Shaping a nanobody against a DUF721 domain-containing protein

The target is a DUF721 domain-containing protein from Bacteroidota, or possibly one domain of it: MVIRRTTTRSLGDIIEEFLTDTGLQKRLKEREIVAQWDDIVGKLVSRTTQSVHIRDRKLFVTIRSSVVKNELNLIREGLMQEINRRAGYQIIDEIIIR

The starting binder is a 113-residue nanobody: DVQLQASGGGSVQAGGSLRLSCVASQNIFDVSGAGWYRQVPGSQRERVALIIGSLTLYAGSVEGRFTISRDNAKNSIYLQMNNLKPEDSAVYYCRAASDTDYWGQGTQVTVSS

The predicted pose of the binder on its target:
Amino acid sequence: MVIRRTTTRSLGDIIEEFLTDTGLQKRLKEREIVAQWDDIVGKLVSRTTQSVHIRDRKLFVTIRSSVVKNELNLIREGLMQEINRRAGYQIIDEIIIR
Amino acid sequence: DVQLQASGGGSVQAGGSLRLSCVASQNIFDVSGAGWYRQVPGSQRERVALIIGSLTLYAGSVEGRFTISRDNAKNSIYLQMNNLKPEDSAVYYCRAASDTDYWGQGTQVTVSS
Repeated sequence: MVIRRTTTRSLGDIIEEFLTDTGLQKRLKEREIVAQWDDIVGKLVSRTTQSVHIRDRKLFVTIRSSVVKNELNLIREGLMQEINRRAGYQIIDEIIIR
Repeated sequence: DVQLQASGGGSVQAGGSLRLSCVASQNIFDVSGAGWYRQVPGSQRERVALIIGSLTLYAGSVEGRFTISRDNAKNSIYLQMNNLKPEDSAVYYCRAASDTDYWGQGTQVTVSS
């Protein structure tokens, strides 16, 4: 008889699954990523950022400088990849820069 | 008034490497979008590499071969160019973009077969 490996779920595993299912962990991760904005984009972009938030799998960024806005648009895809990498999953699929 | 000075160009055989340097007269690369551009006579200047914060972007034709980097302590950006091809021959310009657009005077890169 082959001894089958029994998967025992820890309390932490059960809590993690619950948080994922309620979307609470998703909202907490969105805040965590937004808090990293300055580190991701550097001083030029962050000092000209009026607002940044995640909603409905979209990153909304308002930039008061047209020069900086144009530069950020050039790196849009790399920005999305870095945000999703830091989140550990695809937290956004679109970036809206205004 | 910020001045950018590019250097490190020269002649190299295909498959060779070069490293370009761009030194700013003051600390601008920490607070700007910075990059390298190149131009062949008769063509428009094209973006080769860009660095903003922690993010980099490369032209498809140079990805995997070129690497942009920044050293804020030296007020410098660099372009490491590996596995050079004749089509990489151009004048290379560094740029710092913020409220004002600053350009280096260019450095010639020539890659022979």

The site is largely helical. The binder's CDR2 loop covers a hydrophobic patch including target Ile40, Leu74, Ile75 and Leu79. Binder Asp30 in CDR1 forms a salt bridge with target Lys43, and Arg95 in CDR3 forms another with target Glu71. Numbering is sequential along each chain, with no antibody scheme. Every structure and outcome here is a computed prediction, untested by experiment.

What happens when the starting design takes G33P in CDR1 and I52L in CDR2? The result is a predicted gain, and both replacements stay. Binder Ile52 rests against target Glu71 and Ile75, whereas Leu52 also reaches Val41, Val45 and Leu72. Binder Pro33 presses against target Leu44 and Glu71, which glycine only grazes. Leucine branches farther from the backbone than isoleucine, which may suit this hydrophobic pocket, though either replacement could be responsible.

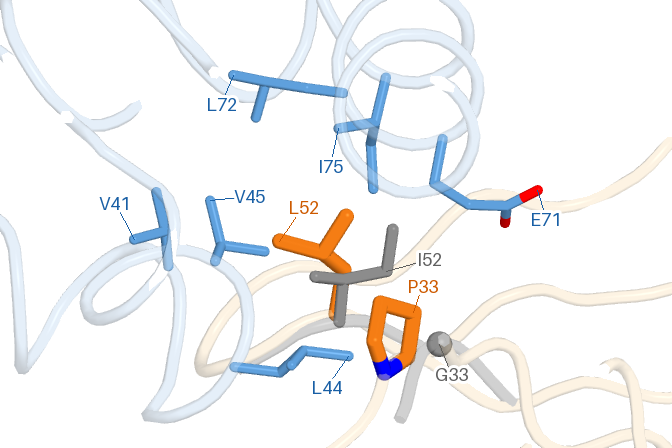
I52L and G33P, with old side chains gray and new ones orange, beside target Val41, Leu44, Val45, Glu71, Leu72 and Ile75 in blue. Dashes in these pictures mark polar contacts in a single prediction; the discussion ignores those that don't recur across predictions.

How does a candidate with S32I in CDR1 and L55V in CDR2 fare? It suffers a large predicted loss and is dropped. Binder Ile32 meets target Leu44 more fully than serine does, and Val55 keeps leucine's contacts with target Ile75, Gly78, Leu79 and Glu82. Binder Ala97 leaves target Glu71, but these shifts hardly explain so large a setback.

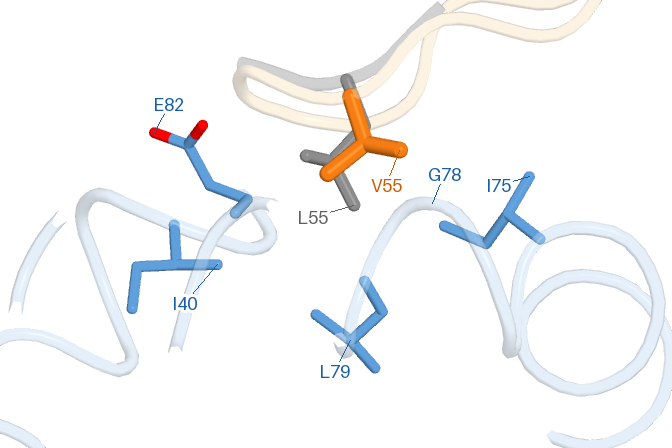
L55V beside target Ile40, Ile75, Gly78, Leu79 and Glu82.

What about F29S in CDR1 with S98A in CDR3? This pair brings a predicted gain and is kept. Binder Phe29 has no stable partner, while Ser29 brushes target Lys43 and Arg47. Binder position 98 trades glancing contacts with target Leu44 and Val67 for a backbone hydrogen bond to Ser65. Elsewhere, a backbone bond forms between binder Gly53 and target Val41, while one between binder Val31 and target Leu44 disappears, as does the Asp30 salt bridge. No single cause stands out.

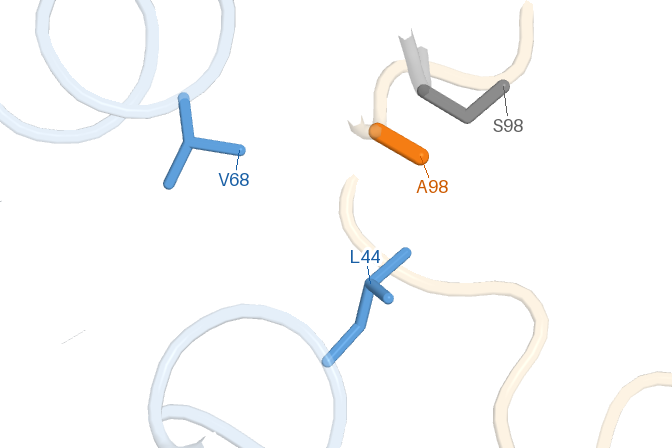
S98A with target Leu44 and Val68.

Where do two CDR2 tyrosines, L55Y and T56Y, lead? They lead to a large predicted loss, so neither stays. Beforehand, binder Leu55 lies against the target helix around Gly78, and Thr56 skims target Ile75. Aromatic rings may be too bulky here, but the candidate cannot be placed reliably, so its contacts are unknown.

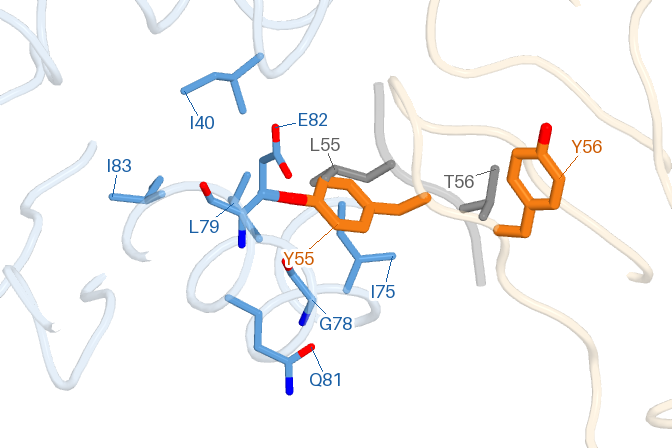
L55Y and T56Y near target Ile40, Ile75, Gly78, Leu79 and Glu82.

What follows from D30E in CDR1 and S54F in CDR2? A large predicted loss rules the pair out. Binder position 30 exchanges a hydrogen bond to the backbone of target Lys43 for packing and a salt bridge with that residue. Binder Phe54 keeps the backbone bond with target Ile40 and leans on Ile40 and Glu82, but lacks serine's additional hydrogen bond. These plausible contacts leave the size of the loss unexplained.

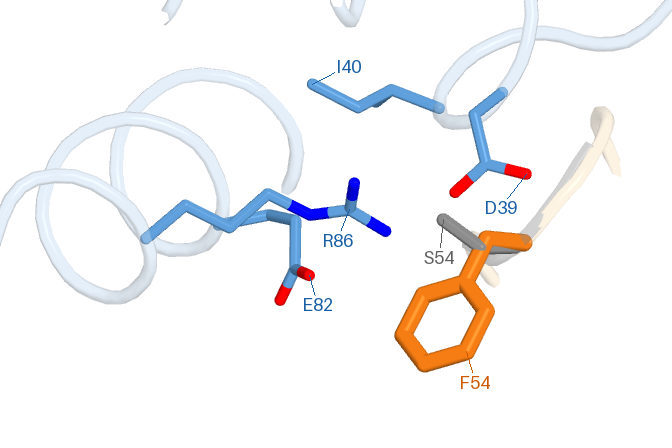
S54F among target Asp39, Ile40, Glu82 and Arg86.

How do S54R in CDR2 and D99N in CDR3 compare with the best design so far? The prediction is essentially level, and they are not adopted. Binder Arg54 gains a salt bridge and a hydrogen bond with target Asp39 but sits near the positive target Arg86, so attraction and repulsion may cancel. Binder position 99 remains at the fringe of target Ser65 and Val67.

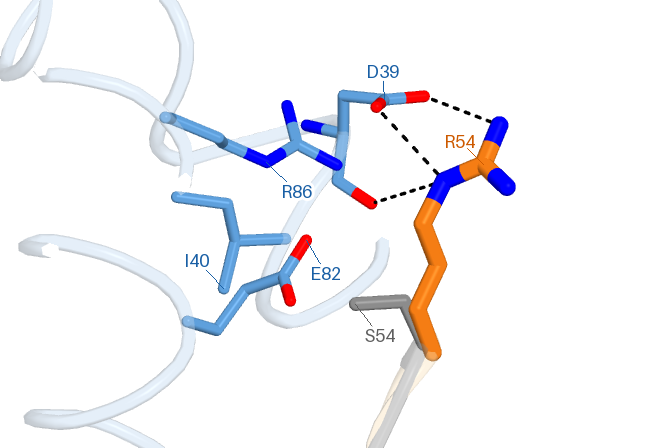
S54R among target Asp39, Ile40, Glu82 and Arg86.

What does L55V do when paired with D101V in CDR3? The two yield a predicted gain and are carried forward. Binder Val55 keeps leucine's partners, while position 101 shifts its faint contact from target Val67 to Glu71. Binder Ser54 gains a hydrogen bond to target Arg86, and binder Leu57 reaches target Glu77. Removing a negative charge near Glu71 may help. Since L55V also appears in a losing candidate, its company evidently matters.

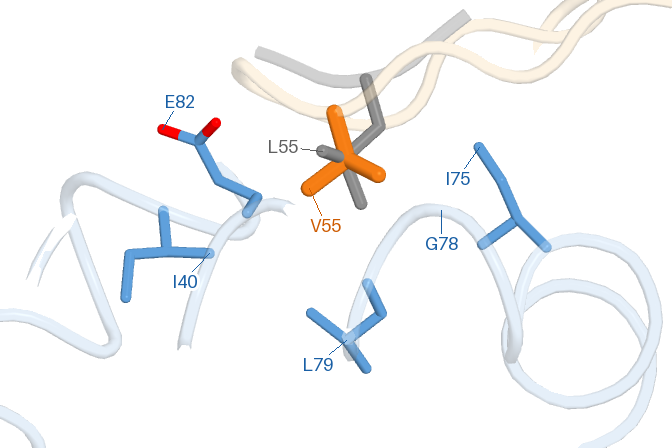
L55V against target Ile40, Ile75, Gly78, Leu79 and Glu82.

What if CDR2 takes L50Y and T56P? The outcome is a predicted loss, and both are discarded. Binder Tyr50 retains leucine's contacts with target Leu74 and Ile75 and adds a hydrogen bond to Glu71. However, binder Pro56 gives up threonine's light contacts, and neighboring Leu57 leaves target Glu77. Proline may constrain the loop unfavorably, although tyrosine could also contribute.

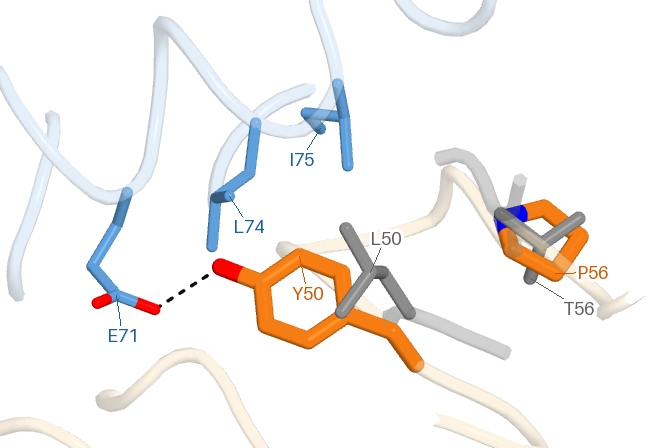
L50Y and T56P with target Glu71, Leu74 and Ile75.

How does the binder respond to D30E in CDR1 and A97E in CDR3? It shows a large predicted loss, so the best design so far stands. Binder Ala97 fits against target Glu71, whereas Glu97 brings a longer, negative side chain that probably repels it. Binder Glu30 gains contact with target Leu44, but binder Leu50 comes away from target Leu74 and Ile75.

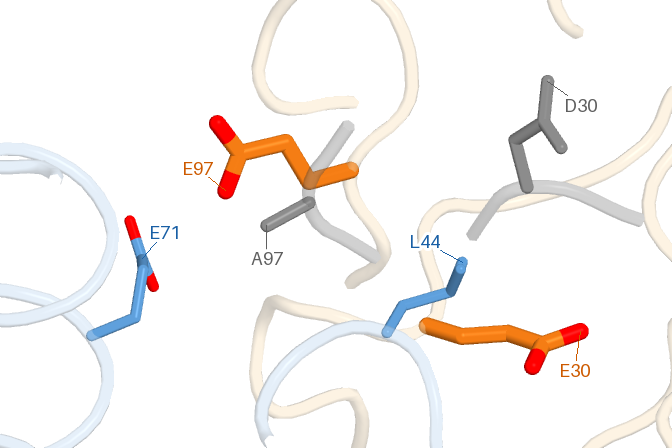
A97E and D30E near target Leu44 and Glu71, with the old binder laid onto the new pose.

What comes of V31A in CDR1 with L52I in CDR2? A predicted loss follows, and neither is kept. Binder position 31 moves from grazing target Leu44 to resting on Gly42 and Lys43. Binder Ile52 retains target Glu71 and Ile75 but loses Val41, Val45 and Leu72. This mirrors the first candidate and suggests that shape matters at position 52, even between isomers.

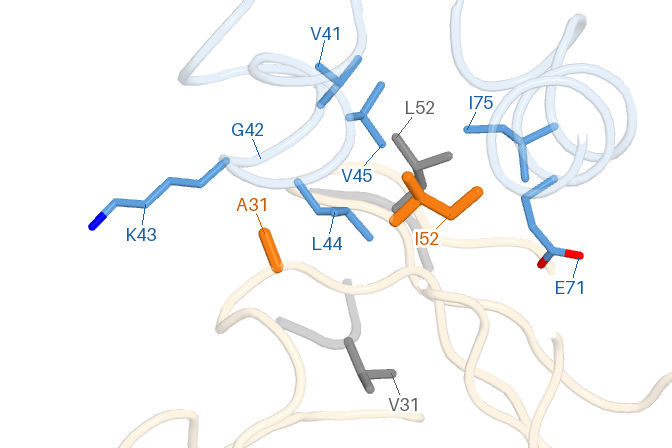
L52I and V31A with target Val41, Gly42, Lys43, Leu44, Val45, Glu71 and Ile75.

How do A97N and T100I, both in CDR3, turn out? The predicted loss is large, and they are set aside. Binder Asn97 scarcely meets target Glu71, and Ile100 loses threonine's faint contact with target Val67. Binder Leu52 also withdraws from target Val41, Glu71 and Leu72. Asparagine is neutral, so size or polarity may matter at position 97 as well as charge.

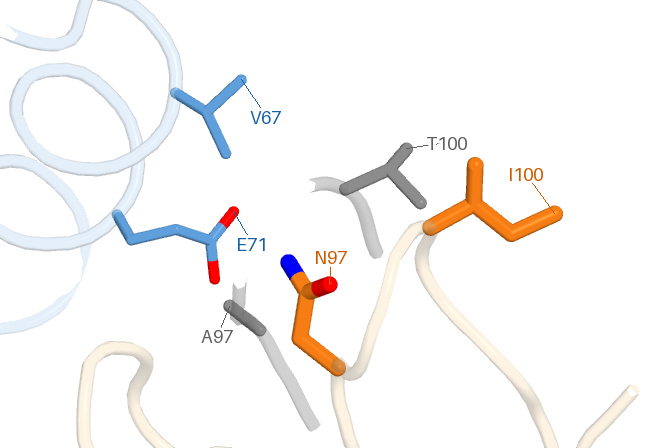
A97N and T100I beside target Val67 and Glu71.

What is the effect of D30Q in CDR1 with T100L in CDR3? The prediction hardly moves, so the best design so far remains. Binder Gln30 only brushes target Leu44, where aspartate has no lasting contact, and Leu100 skims target Val67 as threonine does. Both positions appear peripheral.

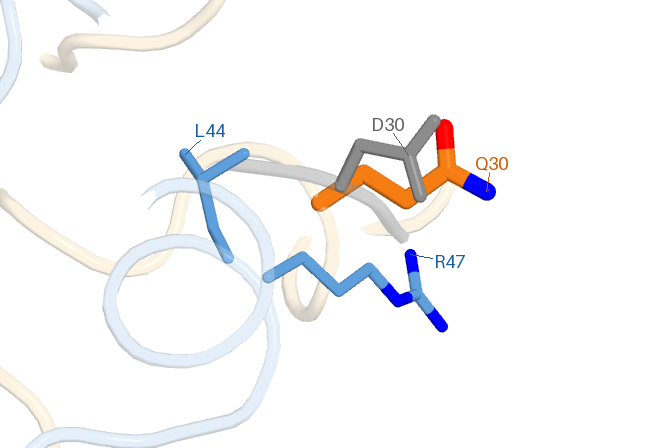
D30Q near target Leu44 and Arg47.

What happens with S32I and P33S in CDR1 plus S54A in CDR2? Together they give a predicted gain, and all three are retained. Binder Ser32 only grazes target Leu44, but Ile32 settles against Val67, Val68 and Glu71, a different placement from its earlier appearance. Binder Ser33 keeps proline's contact with target Glu71 and adds a hydrogen bond. Binder Ala54 gives up serine's side-chain hydrogen bonds but nestles against target Ile40, keeping their backbone bond. Broader hydrophobic coverage may help, though the contributions cannot be separated.

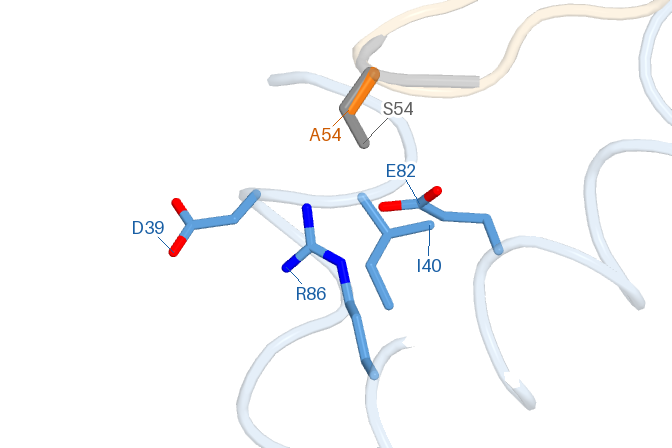
S54A among target Asp39, Ile40, Glu82 and Arg86.

Where do I32N in CDR1 and V55M in CDR2 take the design? They produce a large predicted loss and are rejected. Binder Asn32 leaves target Val67 and Glu71 and puts a polar amide against Val45 and Val68, probably a poor match. The longer binder Met55 trades target Gly78 for Val41, while Leu50, Leu52 and Leu57 of the binder all lose some packing.

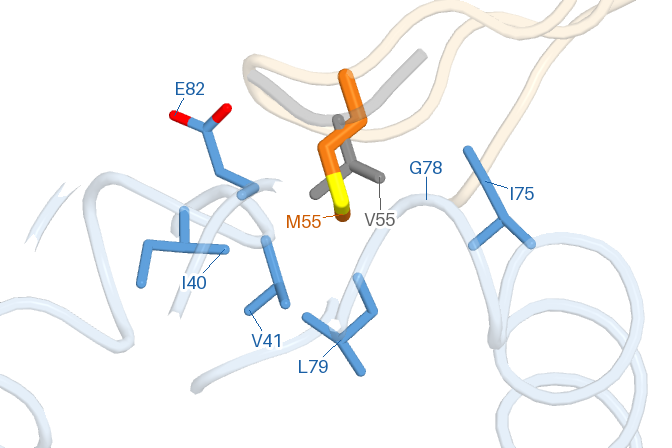
V55M beside target Ile40, Val41, Ile75, Gly78, Leu79 and Glu82.

What about S33N in CDR1 with A97D in CDR3? This candidate shows a large predicted loss and goes no further. Binder Asn33 still hydrogen-bonds to target Glu71 but no longer fits closely against it, and binder Asp97 replaces alanine's packing with a like charge near that glutamate. Repulsion is a likely contributor, and binder Leu50 again loses target Leu74 and Ile75.

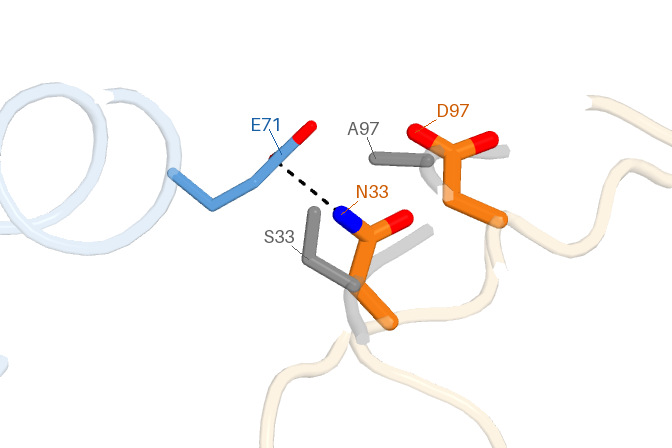
S33N and A97D around target Glu71.

How does CDR1 handle S29F and I32A? The result is a large predicted loss, and neither stays. Binder Phe29 finds no steady partner, where serine brushes target Leu44. Binder Ala32 abandons target Val67, Val68 and Glu71 for a light touch on Leu44, and CDR2 packing thins too. Alanine is probably too short to replace isoleucine in this arrangement.

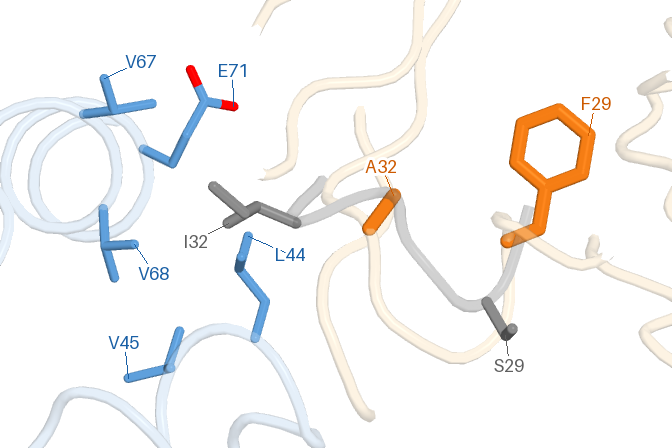
I32A and S29F with target Leu44, Val45, Val67, Val68 and Glu71.

The best design overall carries F29S, S32I, G33S, I52L, S54A, L55V, S98A and D101V. It shows a large predicted gain over the start, with a confidently modelled interface: DVQLQASGGGSVQAGGSLRLSCVASQNISDVISAGWYRQVPGSQRERVALILGAVTLYAGSVEGRFTISRDNAKNSIYLQMNNLKPEDSAVYYCRAAADTVYWGQGTQVTVSS

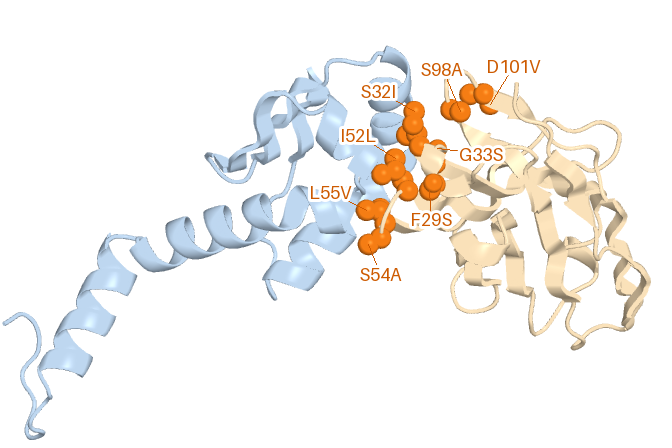
The whole final complex, with the target pale blue, the binder pale orange and side chains that differ from the start as orange spheres.

The predictions favor an aliphatic CDR2 across the target's helices. Binder Leu52 reaches target Val41, Val45 and Leu72, while binder Leu50, Val55 and Leu57 gather around target Ile75. Binder Ala54 adds packing and a backbone hydrogen bond at target Ile40, and in the final setting, hydrophobic Ile32 covers target Val67 and Val68. Target Glu71 is best met by binder Arg95 for a salt bridge, Ser33 for a hydrogen bond and a small Ala97 for close packing.

The predictions disfavor candidates with acidic or larger polar residues at binder position 97, isoleucine at 52, tyrosine or methionine at 55, or asparagine or alanine in place of Ile32. Because the replacements come in groups, each preference is an inference. A new hydrogen bond or salt bridge does not guarantee a predicted gain, and many of the losses coincide with CDR2 giving up hydrophobic contacts.